# Designing a minibinder for an Aureispira polyketide cyclase-family protein

A site that mixes greasy side chains with polar groups poses a chemical problem: a binder must cover the hydrocarbon while replacing the hydrogen bonds that water gave the rest. The target here is a polyketide cyclase / dehydrase and lipid transport protein from an unclassified Aureispira, possibly a single domain of it. Nothing is assayed; all structures and effects on binding are model predictions.

Target sequence: MKKKITRTTGYKLSIEVEQQALEAFNFFCDLDNHVHLHPLLTKVTEVDSFYNDKGKEVTVFEIEERVKILGLISMPNKYIAHRILQKEQNTCVFEVKSFPNICLSSSYTFLENGGNKTEIQEHVKIQAPLGLSNFVTKTAKNAHHTLLEQLKEYLEQETIEV

Starting binder, 77 residues: QNFEDWTWEQMASFAREFLRENGDNPDDYDYTYTYDDDDDDPAAAPSDDDDFDFDVEELSRDDLLAFLQAIARAAAL

This is the structural model for those sequences.
Amino acid sequence: MKKKITRTTGYKLSIEVEQQALEAFNFFCDLDNHVHLHPLLTKVTEVDSFYNDKGKEVTVFEIEERVKILGLISMPNKYIAHRILQKEQNTCVFEVKSFPNICLSSSYTFLENGGNKTEIQEHVKIQAPLGLSNFVTKTAKNAHHTLLEQLKEYLEQETIEV
Amino acid sequence: QNFEDWTWEQMASFAREFLRENGDNPDDYDYTYTYDDDDDDPAAAPSDDDDFDFDVEELSRDDLLAFLQAIARAAAL
């Protein structure tokens, strides 16, 4: 393939949870918590950490997930993700590169919404080859929608029971 | 799944089904479509990105294999 013809897409999701913003942020930033909430994620392993040129804390993860194709075939995928924390803005960024020329960047911001409520805003940018862009984007958006719904259910269940 | 063991017809059959099931549905995202070409060559881009999608029947085995292997590389973190 001579030409790297890629397509860039983006989407936004938001959800309101009945939880303190700092509590929700700290829980979300621990990527081990995603394994039980994210529908595709099967394993997360921290493999490095450092501070980047802007002084932000970066953690490097090896990610394993399984993608279901055509309803019948479940395929493993393994890749590296960077988590970049912007603590002053209650923002957690994930940057992922997967072969070939698939890039996903997601930003989750946790905003106090009065009382014991937090609005979680996600912005996603995806770059992928033509022919794959719709699949990659649909797969990510559906998984993130489920992740946010599961996060809400978990965080609000803990609040209610105590 | 090891796609390398498949015949061209097996690969093509899978790719046709994949594209049929996962074809264009813009309802799943807000769209800002850009791809990086060298400098603005403005009206030259024949901008039907769906129409530019490769025809499975015209792909070589190597290109079809690369496409199938790339499907497994969808990252959804």

Each variant is built on, and compared with, the best design so far. All mutations are in the binder.

## The binder's loops

D49Q may render the binder less potent than the starting design. Loop residue D49 has no steady contact with the target, and the variant cannot be placed reliably, so contacts do not explain the cost of removing this charge.

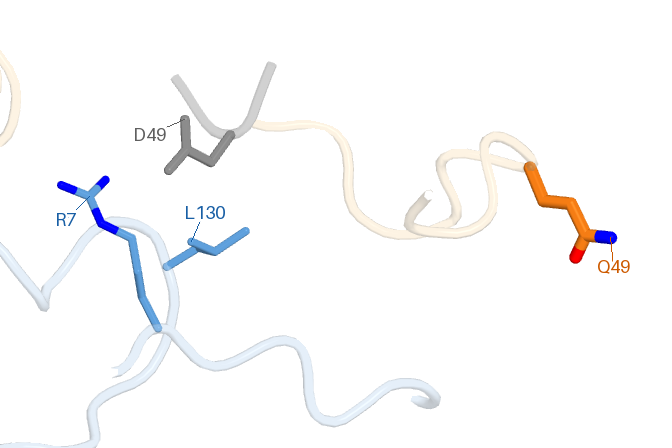
D49Q laid onto the earlier pose near target R7 and L130, with the old side chain gray, the new one orange and target residues blue. These views use one predicted model apiece and draw its polar contacts as dashes; the discussion ignores those that don't recur across predictions.

The F3L variant is predicted to bind worse. F3, in the N-terminal loop, rests against target M75. The new pose is uncertain, but leucine may miss the broad contact an aromatic ring offers methionine.

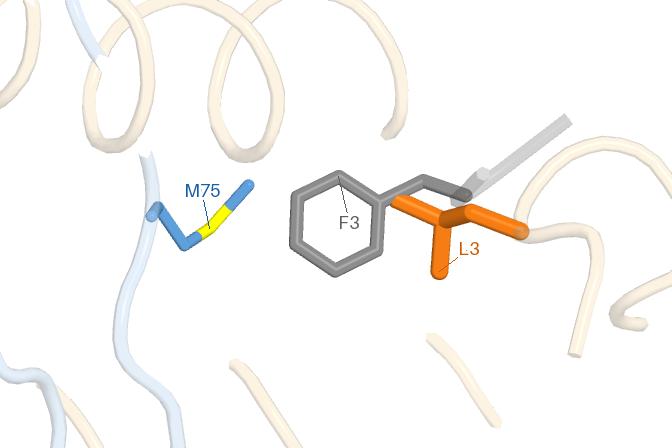
F3L laid onto the earlier pose beside target M75.

With N22M and D24E, engagement with the target likely fades. In the loop after the first helix, N22 lies against target F135 and D24 forms a salt bridge with target R7. Methionine removes an amide and glutamate moves the charge outward; no dependable pose shows which matters.

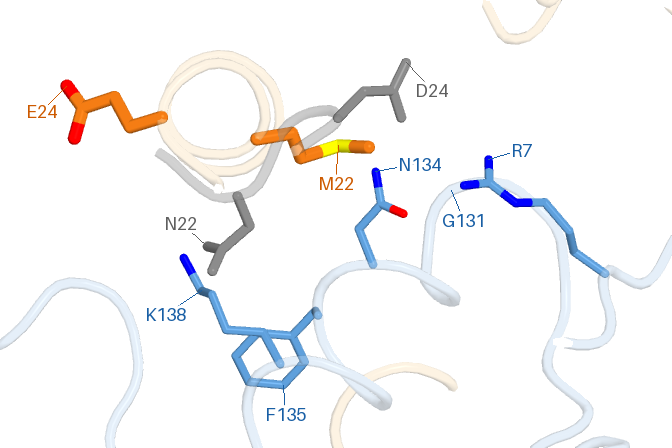
N22M and D24E laid onto the earlier pose, with target R7, G131, N134, F135 and K138.

Together, N22F and T32S are predicted to be detrimental to binding. A ring replaces the amide beside target F135, and strand residue 32, which only grazes target T8, loses a methyl group. The placement is unreliable, so neither cost can be traced.

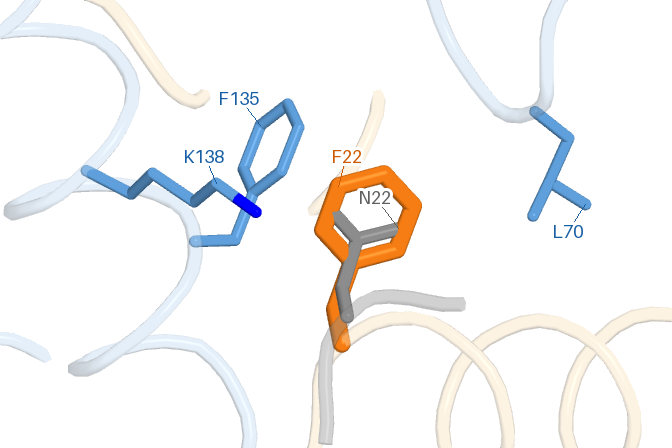
N22F with target L70, F135 and K138.

## The second helix and tail

A74L leaves a weaker binder in the prediction. Tail residue A74 touches target F135 and hydrogen-bonds through its backbone to target N77. Leucine may crowd this spot, though no trustworthy pose confirms it.

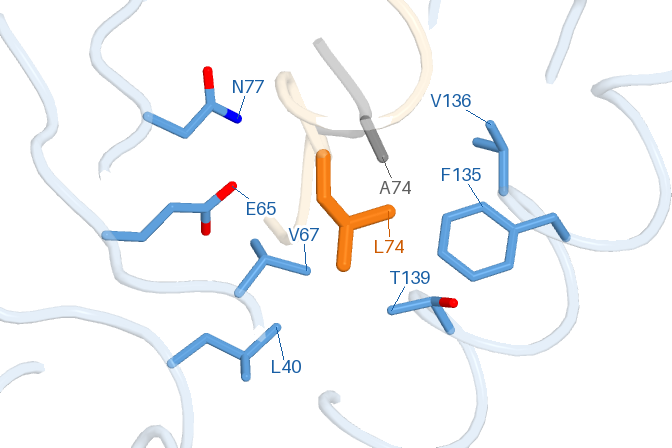
A74L with target L40, E65, V67, N77, F135, V136 and T139.

E21W with L77Y may render the binder far less potent. E21, on the first helix, contacts target L70. The terminal L77 fills a hydrophobic pocket of target L31, L41, I63, Y79, F94 and V96, with backbone hydrogen bonds to target Y79 and H144. Tyrosine could be too large and polar there, but the pose is unresolved and tryptophan may contribute.

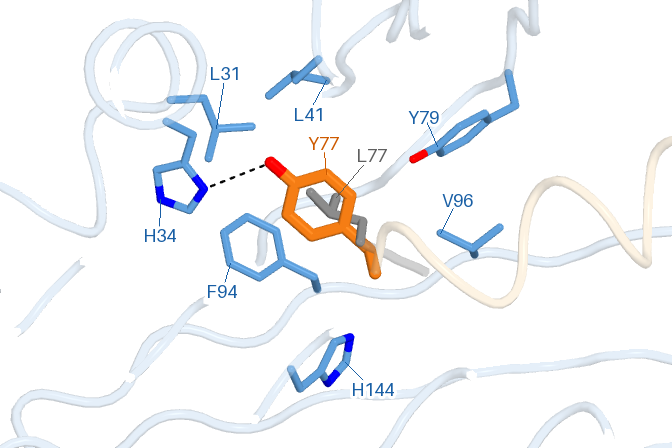
L77Y with target L31, H34, L41, Y79, F94, V96 and H144.

The F54M and R73E variant is predicted to bind worse. Loop residue F54 covers target G131, while R73, ending the second helix, hydrogen-bonds with target N77, S98 and F99. Either losing the ring or reversing the charge could hurt; the model finds no convincing arrangement.

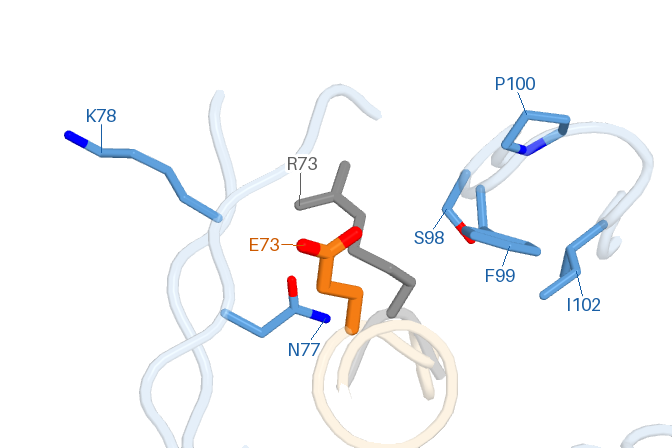
R73E with target N77, K78, S98, F99, P100 and I102.

## The strand and neighboring contacts

With T32V and A72G, engagement likely intensifies greatly. Replacing threonine's hydroxyl with a methyl lets V32 pack against target R7 and T9, plausibly suiting their carbon atoms. On the second helix, G72 gives up alanine's packing on target M75 and only brushes its surroundings, perhaps letting the tail settle.

Elsewhere, binder E21 and D27 gain backbone hydrogen bonds to target K138 and K141, although some packing by binder Q1, Y29 and Y33 disappears. Neither mutation can be credited alone, and both carry forward.

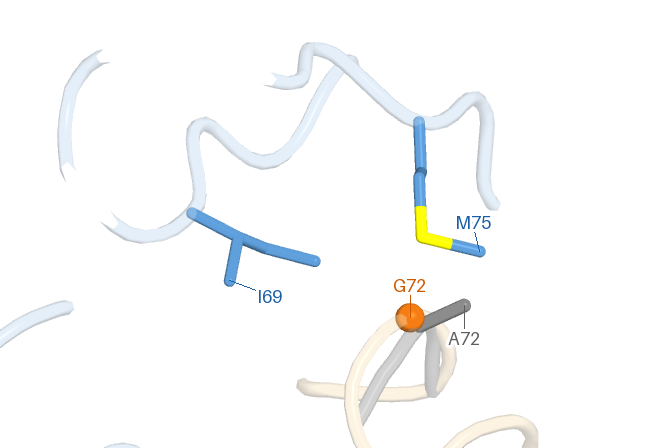
A72G with target I69 and M75.

Applied together, F67L and A74V are predicted to be strongly detrimental. On the second helix, L67 keeps target L132 but loses the ring's contact with target G131. V74 retains alanine's contacts and adds target V136 and T139. As with leucine, the extra bulk at 74 may be crowding, though F67L could account for the loss.

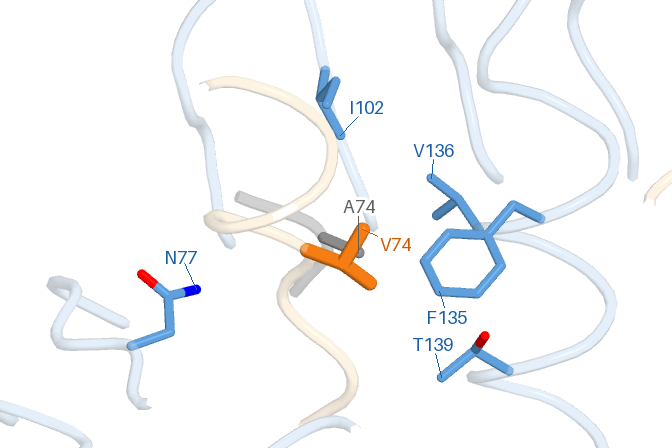
A74V with target N77, I102, F135, V136 and T139.

F54N leaves a weaker binder, as modelled. Asparagine loses the contact with target G131, and the backbone bonds to target K138 and K141 also vanish. Glycine exposes a flat patch that probably suits a nonpolar cover better than an amide.

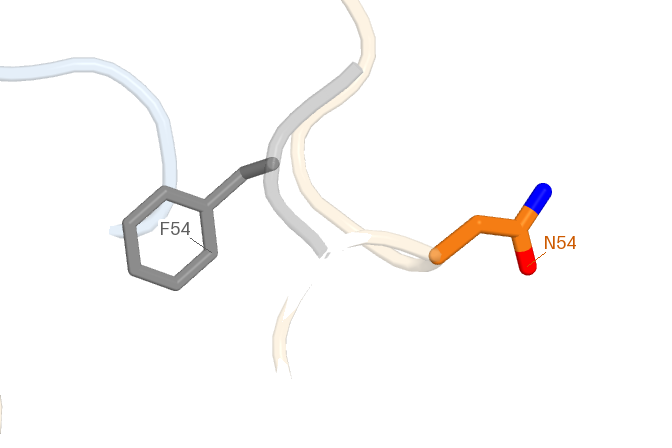
F54N, with the old binder laid onto the new pose and no target residue close enough to draw.

N22H with F52Y may render the binder far less potent. H22 preserves the backbone bond to target N134 and the contact with F135, but loses asparagine's hydrogen bond to target K138. Loop residue F52 packs against target I5 and L130, whereas tyrosine merely skims L130. Its hydroxyl may suit that greasy patch poorly, though the two effects are not separated.

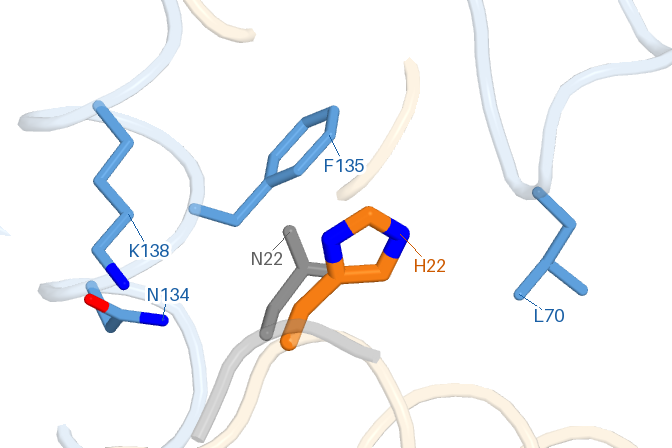
N22H with target L70, N134, F135 and K138.

The Y31Q and D37S variant is predicted to bind much worse. Y31 lies on target T9 and G10, pairs backbones with G10 and hydrogen-bonds to target H123. D37 pairs with the backbone of target K4 and packs against it. Neither replacement keeps a steady contact and the binder shifts, suggesting that these positions help hold its strand in register.

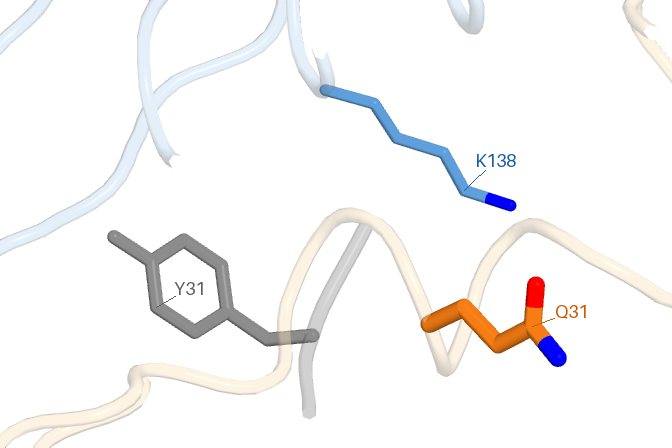
Y31Q, with the old binder laid onto the new pose and target K138 drawn.

With F52K and D63S, engagement likely fades. K52 still touches target I5 but loses L130, again consistent with a patch that prefers a nonpolar side chain. On the second helix, serine drops D63's faint contact with target M1; its share of the loss is unknown.

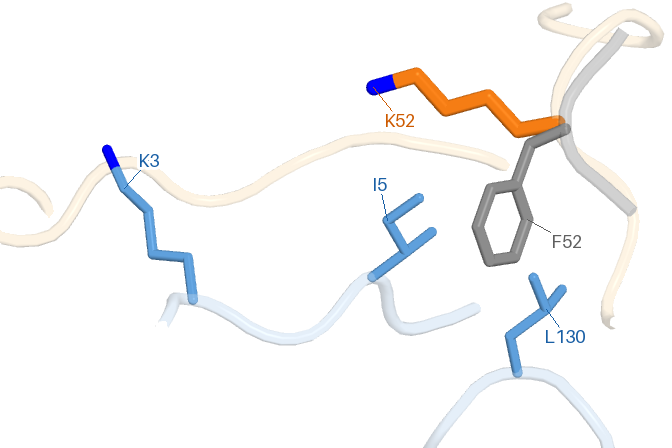
F52K with target K3, I5 and L130.

## The tail and its pocket

G72S and L77M are together predicted to be strongly detrimental. S72 restores the packing on target M75 that alanine had, so that contact alone seems insufficient. M77 keeps the backbone bonds and reaches target L31, but loses L41 and V96. Branched leucine may fill the pocket better, or a side chain at 72 may disturb the tail.

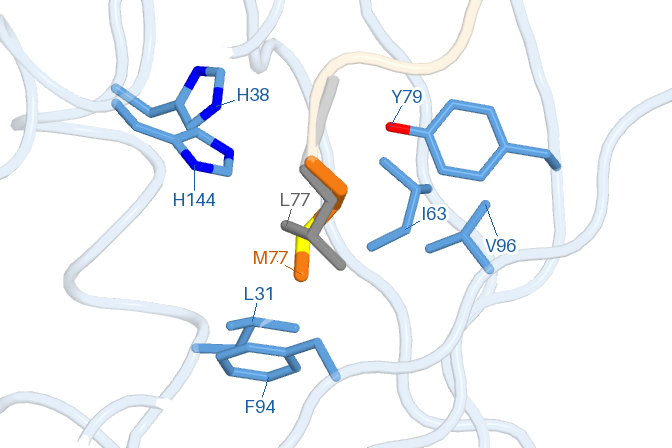
L77M with target L31, H38, I63, Y79, F94, V96 and H144.

A75P leaves a stronger binder in the prediction. Alanine touches only target Y79; proline adds target V96, S98, I102 and L104. Its ring probably fills this largely nonpolar space while stiffening the tail. This mutation carries forward.

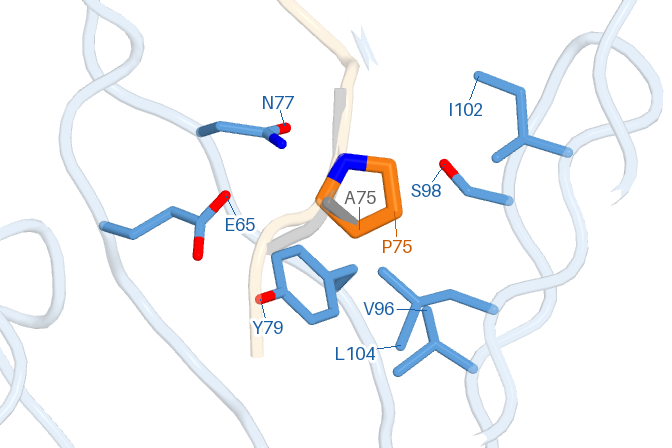
A75P with target E65, N77, Y79, V96, S98, I102 and L104.

R73N with A76S may render the binder more potent. N73 gives up arginine's packing on target F99 and the backbone bond to S98, but keeps the one to target N77 and hydrogen-bonds to the F99 backbone. S76 retains backbone bonds to target H38, E65 and H144, and adds a side-chain bond to E65, a natural partner for a hydroxyl. Binder L77 regains target L31, while P75 loses target S98. Both mutations carry forward, with the credit undivided.

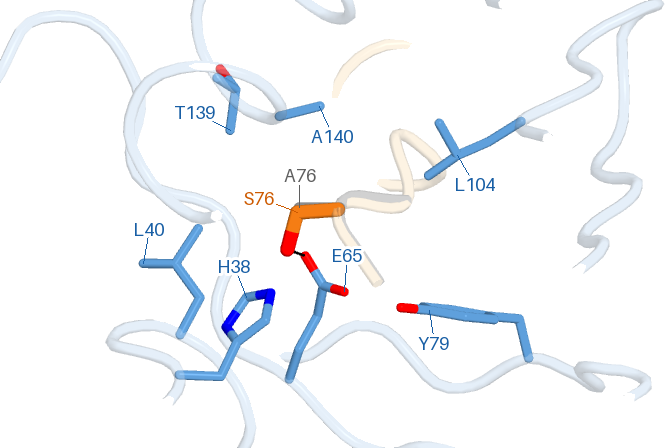
A76S with target H38, L40, E65, Y79, L104, T139 and A140.

## The strand edge and helix face

The Y31W variant is predicted to bind worse. Tryptophan hardly reaches target G10, losing the backbone pairing, the packing on target T9 and the bond to H123. Neither glutamine nor tryptophan reproduces these contacts, suggesting that both tyrosine's shape and its hydroxyl matter.

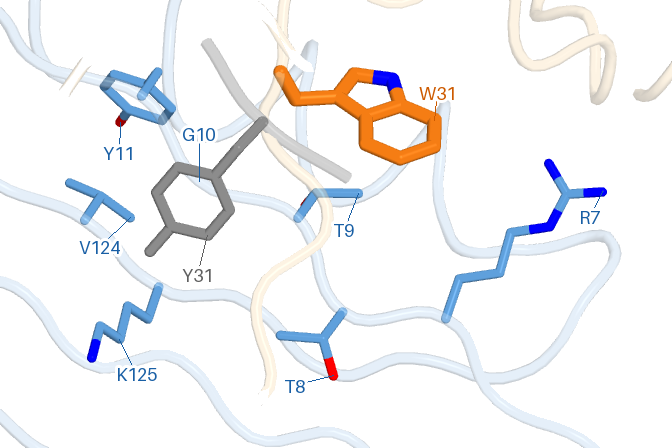
Y31W with target R7, T8, T9, G10, Y11, V124 and K125.

With F54V and I71M, engagement likely remains steady. V54 only grazes target G131, and M71, on the second helix, keeps target I69 but loses L132 and F135. Binder N73 regains a backbone bond to target S98, which may compensate, though the contacts do not fully explain the tie. Neither mutation is kept.

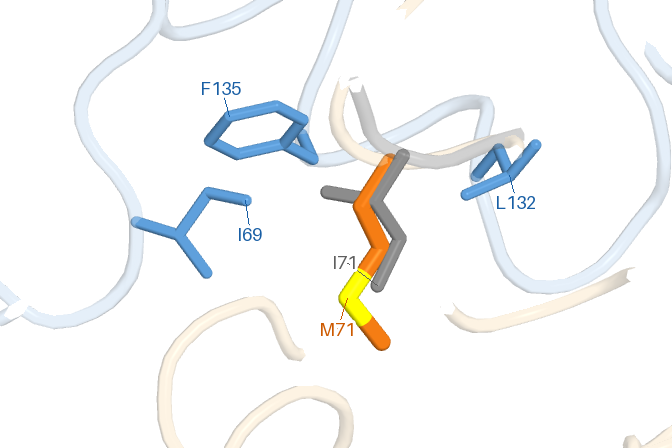
I71M with target I69, L132 and F135.

## The whole interface

The best design overall carries T32V, A72G, R73N, A75P and A76S. It is predicted to bind far better than the start, with a confidently modelled interface.

Final binder: QNFEDWTWEQMASFAREFLRENGDNPDDYDYVYTYDDDDDDPAAAPSDDDDFDFDVEELSRDDLLAFLQAIGNAPSL

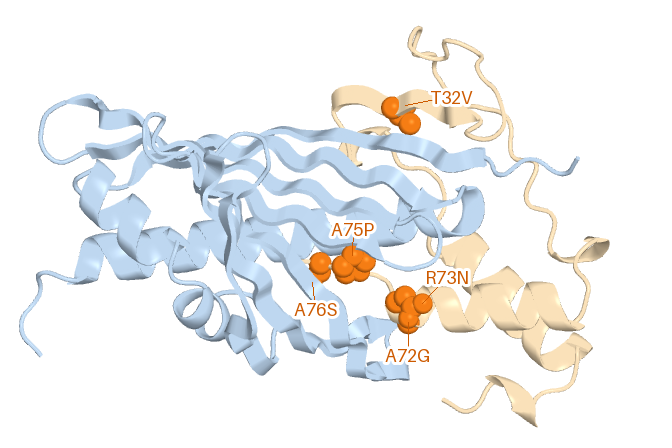
The final complex, with the target pale blue, the binder pale orange and side chains that differ from the start as orange spheres.

The predictions favor a compact, hydrogen-bonded binder tail: leucine at 77 in the hydrophobic pocket, proline at 75 against target Y79, V96, I102 and L104, and alanine at 74. Proline's benefit is the only one isolated. S76, facing target E65, is favored jointly with N73, and G72 jointly with V32.

Along the target's N-terminal strand, they favor backbone pairing supported by binder Y31. Phenylalanines at binder positions 3, 52 and 67 cover target M75, L130 and G131–L132, and the amide of binder N22 meets target K138. Position 54 appears to tolerate valine, at least alongside I71M.

The predictions argue against added bulk at 74, replacing Y31, and asparagine at 54. On evidence from paired mutations only, they also disfavor polar groups at 52 and replacements for N22 or L77.